The target was a bacterial T/G mismatch-specific endonuclease, a DNA repair enzyme. Its site comprised one face of a helix, a nearby strand, and the loops and helices flanking that strand.

Target sequence: MQNVLSKNNKAEILIRKSIFRLGIRYRLHDNRLPGCPDIVIPKHKTVIFINGCLWHGHNCKRGAIPKTNIKYWTEKIKRNKERDFENIMDLFLLNWRVITIWECSFRGLGKDNINILASECYRFLISGERYLELDSSFKSLIYKAKSP

Starting nanobody sequence: QVQLVESGGGSVQAGGSLRLSCAASGSTSSIQVMGWFRQAPGKEREGVAALEIGDGLTYYANSVKGRFTVSLDNAKNTVYLQMNSLKPEDTALYYCAALARTSYNGGALTGKLYWGQGTQVTVSA

In silico complex, binder last:
């Protein structure tokens, strides 16, 4: 129930601090917007969702369905994905831009590497693009960039 | 790199039905979402319906729920909008749109939005 939501807020807090250090003002958890985005950046008309891969059904290793109560979890995750899609579509209709940060993009990263992820969000904010998705592919890129 | 061609627009009396089609060509394997927008004279463009290619998730604007159905023929890369119980308020230029995934620096995925030229739907009282 309530405990399904991870309290692994360390990464979210580090991401928010990195964004703030780059000069970006934000709001948290605006209930007036579809999906109650984790971070709202009004100046750039952009929202950020920080999604757990299991709970939101990401197609990666961390998104695998639990073996226990498979039917329940399959239906629950399907409904969450439907709700996520509806929320993102509603945000686009309100002319909001969307960043989705998947857990697999930052799990296991230290503070310096999270700054690189935040810099990519900043690049998006000053672009004309409508949607950004960061997943495990981006984490692999961070690792390669640190290897001189 | 994605081209979209709409068809199926026309005139119909209130209560009638129309089916719109949107055929995608080009780099169609990159398409994540296909959908429909509409714009009535003097109004801003608004979303109508959308379909997510991978999982088949659908979205409908509240004004069309229960009346419109979006569907996909994967073999033809074609999305349809079945419009039933049409009302004069549905009169608009209907646009097909596709959100295609692109790679940026090999690690970040961005979405680029492609538009069709539009097909007119007119619903008379």
């Amino acid at each position: 129930m309530q405990n399904v939501l991870s309290k692994n807020n360390k990464a979210e807090i580090l991401i928010r601090k990195s964004i703030f250090r780059l000069g970006i003002r934000y709001r948290l958890h605006d209930n007036r917007l579809p999906g109650c985005p984790d971070i709202v950046i009004p100046k750039h008309k952009t929202v950020i969702f920080i999604n757990g891969c299991l709970w939101h059904g990401h197609n990666c290793k961390r998104g695998a369905i639990p073996k226990t109560n498979i039917k329940y979890w399959t239906e629950k995750i399907k409904r969450n994905k439907e709700r996520d899609f509806e929320n993102i579509m509603d945000l686009f209709l309100l002319n909001w831009r969307v960043i989705t940060i998947w857990e697999c993009s930052f799990r296991g990263l230290g503070k310096d590497n999270i700054n690189i992820l935040a810099s990519e969000c900043y690049r998006f904010l000053i672009s004309g693009e409508r949607y950004l998705e960061l997943d495990s592919s981006f984490k692999s890129l961070i690792y390669k960039a640190k290897s001189p | 790199q994605v081209q979209l061609v709409e068809s199926g627009g026309g005139s119909v009396q209130a209560g009638g039905s129309l089916r719109l089609s949107c055929a995608a060509s080009g780099s169609t394997s990159s398409i994540q979402v296909m959908g429909w927008f509409r714009q009535a004279p003097g109004k801003e463009r608004e979303g109508v319906a959308a379909l997510e290619i991978g999982d088949g998730l659908t979205y409908y604007a509240n004004s069309v729920k229960g009346r419109f159905t979006v569907s996909l023929d994967n073999a033809k890369n074609t999305v349809y909008l079945q419009m039933n119980s049409l009302k004069p308020e549905d009169t608009a230029l209907y646009y097909c749109a596709a959100l295609a995934r692109t790679s940026y620096n090999g690690g970040a995925l961005t979405g680029k939005l492609y538009w069709g030229q539009g097909t007119q739907v007119t619903v008379s009282a």

All structures and binding effects described here came from prediction, not experiment. Numbering runs sequentially along each chain rather than by an antibody scheme, and every substitution was in the binder. Initially, its CDR2 lay against the target helix around Phe85, while CDR3 formed backbone hydrogen bonds with the strand at target Tyr131 and Glu133.

The first design combined Leu57 to Ile and Tyr59 to Thr in CDR2 with Thr110 to Asn in CDR3, leaving predicted binding essentially unchanged. Ile57 lost target Phe85, and Thr59 gave up target Met89, Asp90 and Leu93. New hydrogen bonds, including one from Asn110 to target Arg123, may have compensated. The starting sequence remained the working design.

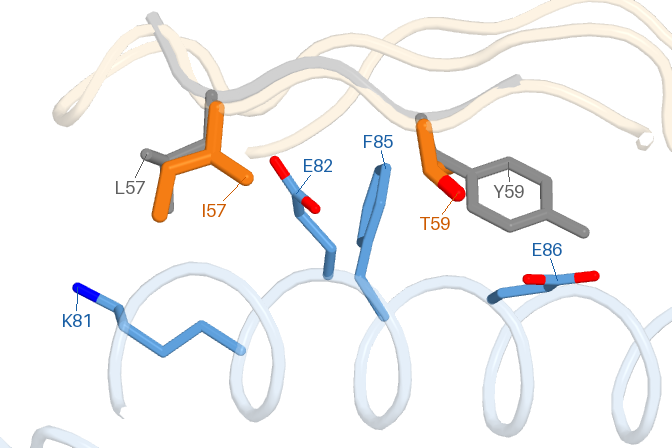
Tyr59 to Thr and Leu57 to Ile near target Lys81, Glu82, Phe85 and Glu86, with old side chains gray (overlaid on the new pose), new ones orange and target residues blue. Each close-up shows one of several predicted models, with close polar atoms joined by dashes; the description keeps to bonds found in a majority of the models.

Leu57 to Phe, alone, greatly improved predicted binding. The ring kept leucine's contacts with target Lys81, Glu82 and Phe85 and also reached Lys78. Its broad face probably suited both the aromatic neighbor and the hydrocarbon stems of those charged residues. This became the working design.

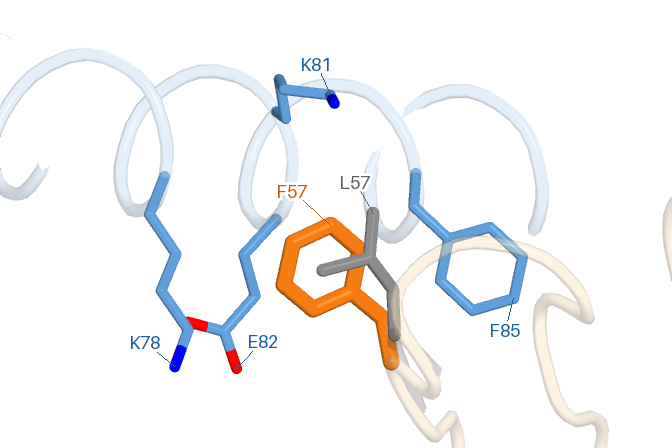
Leu57 to Phe beside target Lys78, Lys81, Glu82 and Phe85.

With Thr58 to Ser, predicted binding stayed about the same. Either side chain only grazed target Phe85, so the methyl group apparently mattered little. Thr58 was retained.

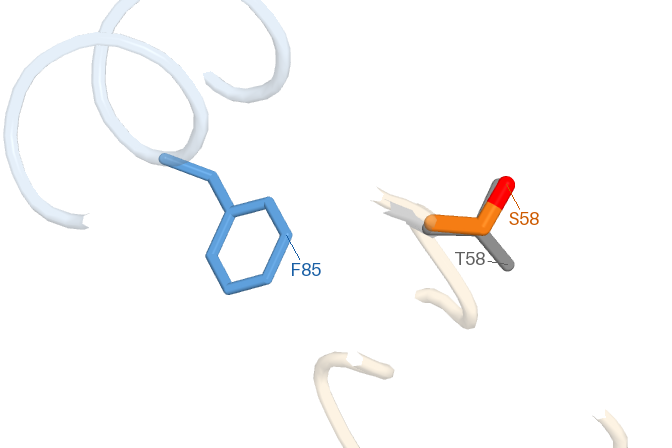
Thr58 to Ser beside target Phe85.

Thr110 to Trp improved predicted binding and was carried forward. Threonine had rested against target Glu129; the indole also covered target Arg123, Phe124, Ser127 and Leu132 and hydrogen-bonded to Glu120. A large ring bearing a hydrogen-bond donor plausibly matched this partly polar surface.

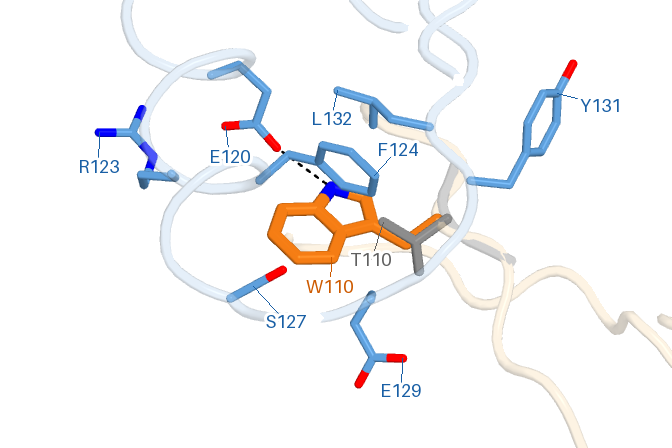
Thr110 to Trp among target Glu120, Arg123, Phe124, Glu129 and Leu132.

Changing Phe57, Tyr59 and Tyr104 each to Leu sharply reduced predicted binding, and the design was dropped. Leu57 lost target Lys78 and Lys81, while Leu59 lost target Phe85, Leu93 and the hydrogen bond to Asp90. Tyr104 in CDR3 had been peripheral, so the thinner coverage of the helix was the likelier cause.

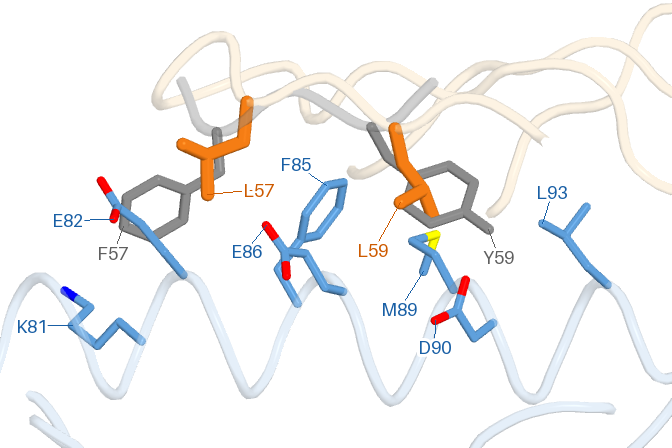
Tyr59 to Leu and Phe57 to Leu along the target helix from Lys81 to Leu93.

Phe57 to Leu, Tyr59 to Gln, Leu99 to Phe and Gly107 to Ser together reduced predicted binding greatly. Leu57 held only target Phe85, and Gln59 preserved the bond to target Asp90 but lost Met89 and Leu93. In CDR3, Phe99 kept leucine's partners and Ser107 settled against target Phe138 and Leu141, apparently without making up the loss. None was kept.

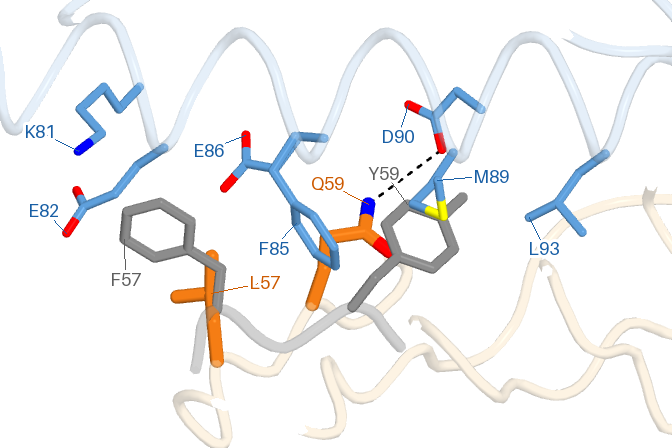
Tyr59 to Gln and Phe57 to Leu near target Lys81, Phe85, Met89 and Asp90.

A design with Asp55 to Glu, Thr58 to Ile, Tyr59 to Ser and Tyr104 to Trp showed reduced predicted binding and was set aside. Glu55 maintained the salt bridge to target Lys81, and Ile58 and Trp104 stayed marginal. Ser59 still bonded to target Asp90 but lost Phe85, Glu86 and Leu93, suggesting that the hydrogen bond could not replace the ring.

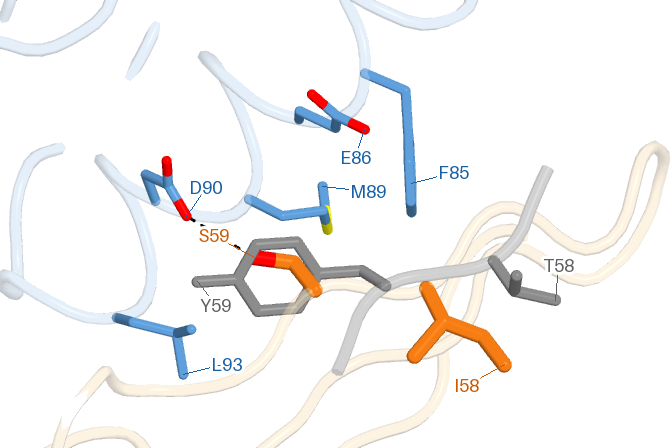
Tyr59 to Ser and Thr58 to Ile near target Phe85, Met89 and Asp90.

Trp110 to Pro, on its own, reduced predicted binding. Proline retained target Glu129 and Leu132 but surrendered Arg123, Phe124, Ser127 and the bond to Glu120, which probably explained the decline. Trp110 stayed in the working design.

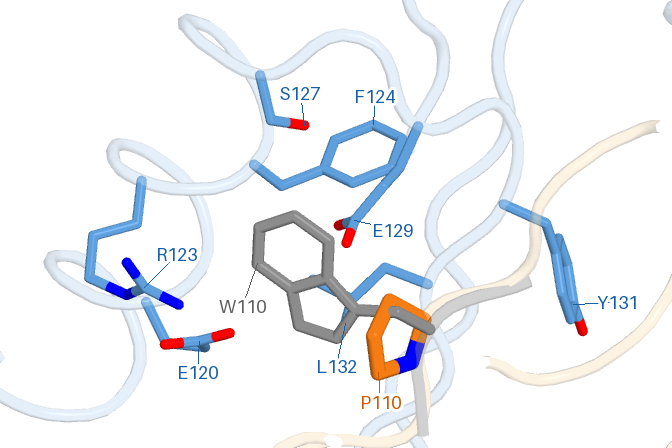
Trp110 to Pro among target Glu120, Arg123, Phe124, Glu129 and Leu132.

Leu99 to Met made no clear difference to predicted binding. The flexible, similarly hydrophobic methionine lay against target Phe92 and Tyr131 as leucine had, and was not adopted.

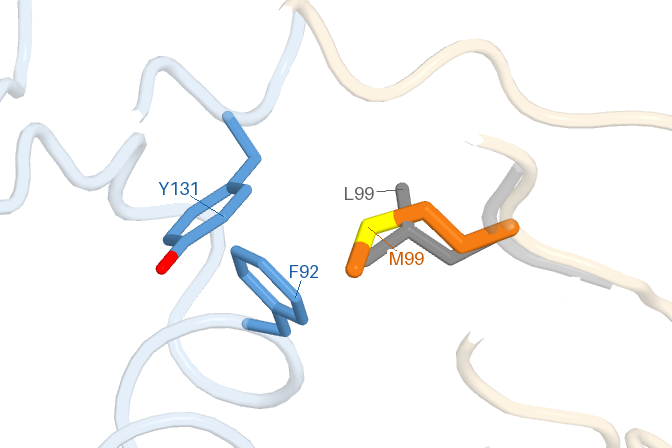
Leu99 to Met beside target Phe92 and Tyr131.

Glu52 to Leu, Gly111 to Ala and Leu113 to Phe jointly improved predicted binding, giving a new working design. In CDR2, Leu52 replaced a charge against target Phe85 with hydrocarbon. In CDR3, Ala111 added contact with target Tyr131 and a backbone hydrogen bond to Arg130, while Phe113 reached target Phe92 and Arg130 where leucine had made no lasting contact. Any of these could have contributed.

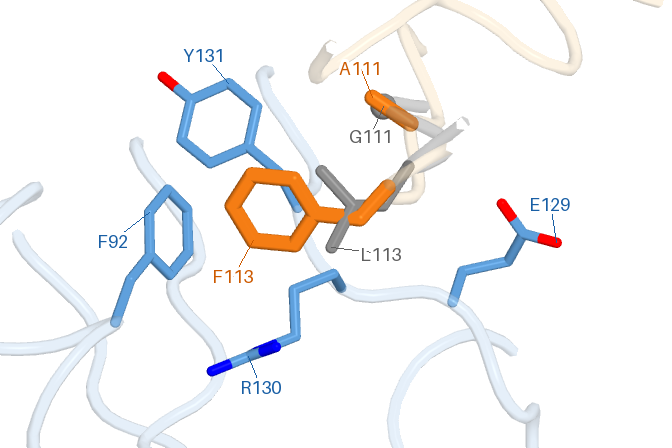
Gly111 to Ala and Leu113 to Phe near target Phe92, Arg130 and Tyr131.

Leu52 to Asp, Tyr59 to His, Leu99 to Pro and Lys112 to Gly left predicted binding much reduced, and were discarded. Asp52 returned a charge to the surface of target Phe85, and His59 kept only target Met89 and the Asp90 bond. Pro99 let go of target Phe92 and Tyr131, and Gly112 of target Glu129. Lost nonpolar contact across the site seemed a likely cause.

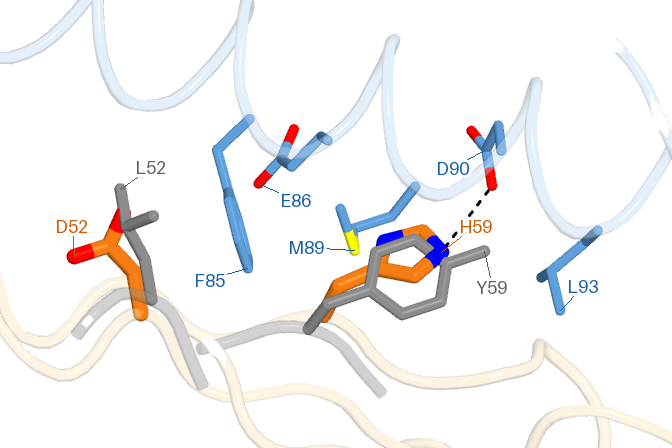
Tyr59 to His and Leu52 to Asp near target Phe85, Met89 and Asp90.

Combining Gln32 to Ile, Val33 to Ile, Tyr104 to Asp and Trp110 to Pro improved predicted binding, and all were carried forward. In CDR1, Ile32 gained target Tyr131, while Ile33 kept target Phe85 and Met89. Asp104 made no stable contact, but binder Arg101 regained a salt bridge to target Glu133. Pro110 again shed most of tryptophan's contacts; since it had been unfavorable alone, the accompanying substitutions or the altered background presumably offset that cost.

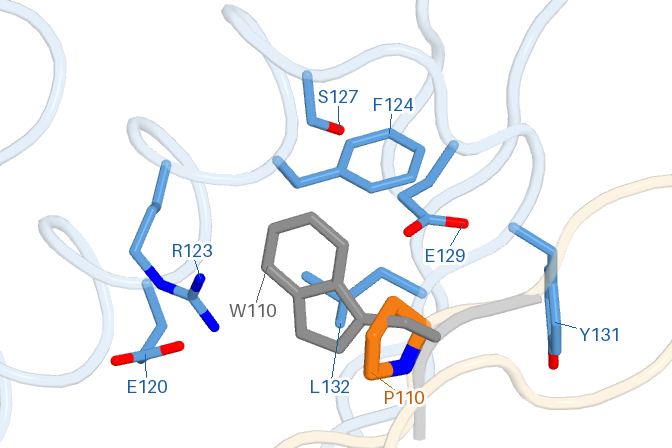
Trp110 to Pro near target Glu120, Arg123, Glu129 and Leu132.

Leu51 to Lys, Leu52 to Ala, Tyr59 to Thr and Ala108 to Ile reduced predicted binding and were not retained. Lys51 stayed peripheral, Ala52 offered target Phe85 a smaller side chain, and Thr59 lost target Glu86, Asp90 and Leu93. These losses apparently outweighed the new contacts of Ile108 with target Glu120, Leu134 and Phe138.

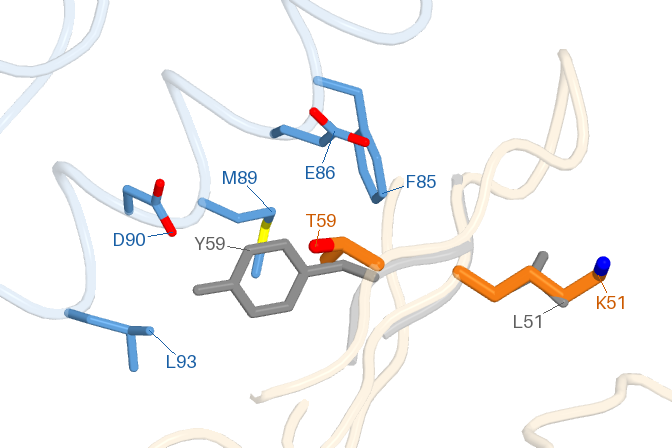
Tyr59 to Thr and Leu51 to Lys near target Phe85, Glu86, Asp90 and Leu93.

With Thr58 to Ile, Leu99 to Ile and Lys112 to Phe, predicted binding was strongly reduced, so the working design stood. Ile99 lost target Tyr131, and binder Thr102 lost its hydrogen bond to target Glu129. Ile58 remained marginal, and Phe112 gained contact with target Gly128 and Glu129. These modest shifts did not fully explain so large a drop.

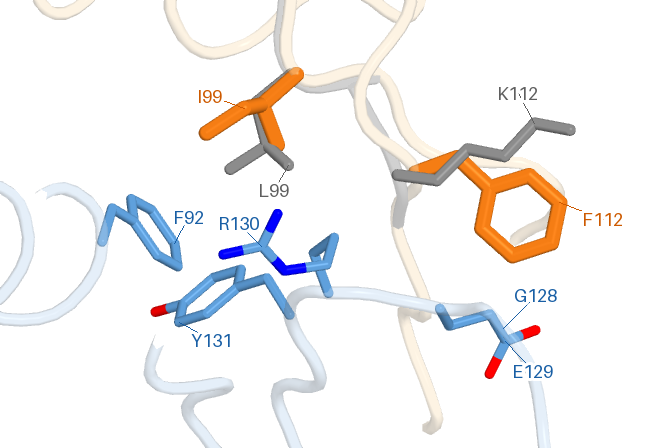
Leu99 to Ile and Lys112 to Phe near target Phe92, Gly128, Glu129 and Tyr131.

Leu51 to Gly, Thr58 to Ser, Leu99 to Val and Phe113 to Val also reduced predicted binding substantially and were dropped. Positions 51 and 58 still only brushed target Phe85. Val99 lost target Tyr131 and scarcely reached Phe92, which Val113 abandoned too, so the valines were probably too short to cover this aromatic patch.

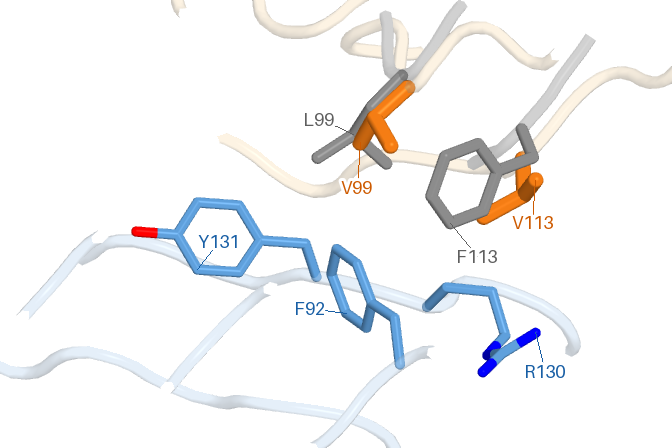
Leu99 to Val and Phe113 to Val near target Phe92, Arg130 and Tyr131.

Phe57 to Met, Leu99 to Pro, Gly107 to Ile and Pro110 to Val greatly reduced predicted binding and were rejected. The old side chains at 57 and 99 had covered the target's helix and its Phe92 and Tyr131 patch, but the new complex could not be modelled reliably, leaving the cause uncertain.

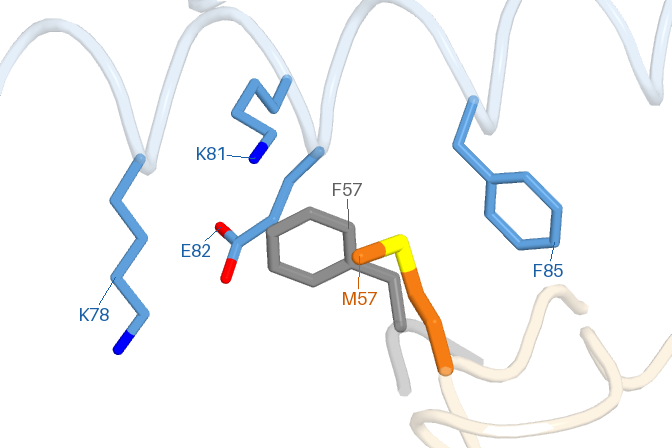
Phe57 to Met near target Lys78, Lys81, Glu82 and Phe85.

The best design overall carried Ile32, Ile33, Leu52, Phe57, Asp104, Pro110, Ala111 and Phe113. Its interface was modelled confidently, and its predicted binding was far better than that of the start.

Final sequence: QVQLVESGGGSVQAGGSLRLSCAASGSTSSIIIMGWFRQAPGKEREGVAALLIGDGFTYYANSVKGRFTVSLDNAKNTVYLQMNSLKPEDTALYYCAALARTSDNGGALPAKFYWGQGTQVTVSA

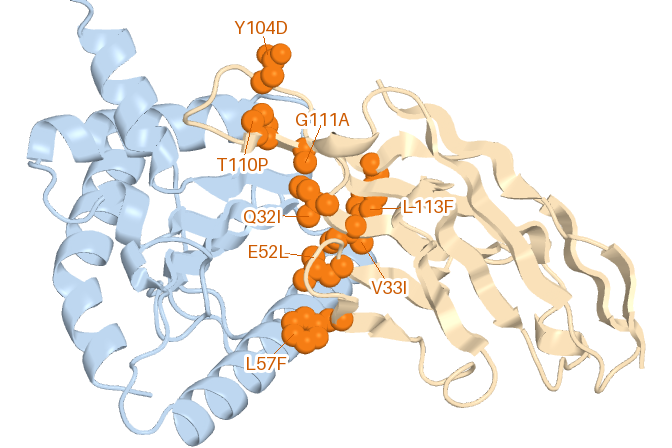
The final complex, with the target pale blue, the binder pale orange and side chains differing from the start as orange spheres.

For this target, the predictions favored aromatic coverage of the helix. Binder Phe57, spanning target Lys78 to Phe85, gave the largest isolated gain. Binder Tyr59 supplied both a ring and a hydroxyl for target Asp90, and no design replacing it improved. Around target Phe85, Met89, Phe92 and Tyr131, the preference was for nonpolar side chains with enough reach: Leu or Met at binder position 99 and, on evidence from combined substitutions, Ile32, Ile33, Leu52 and Phe113.

The favored models also kept salt bridges from binder Asp55 to target Lys81 and from binder Arg101 to target Glu133, with binder Leu109 and Ala111 pairing their backbone with the target strand. At binder position 110, Trp outperformed Thr and Pro in single substitutions, although the best design held Pro. The predictions argued for avoiding smaller side chains at binder positions 57 and 59 and, more tentatively, Pro or beta-branched residues at 99 and a charge against target Phe85.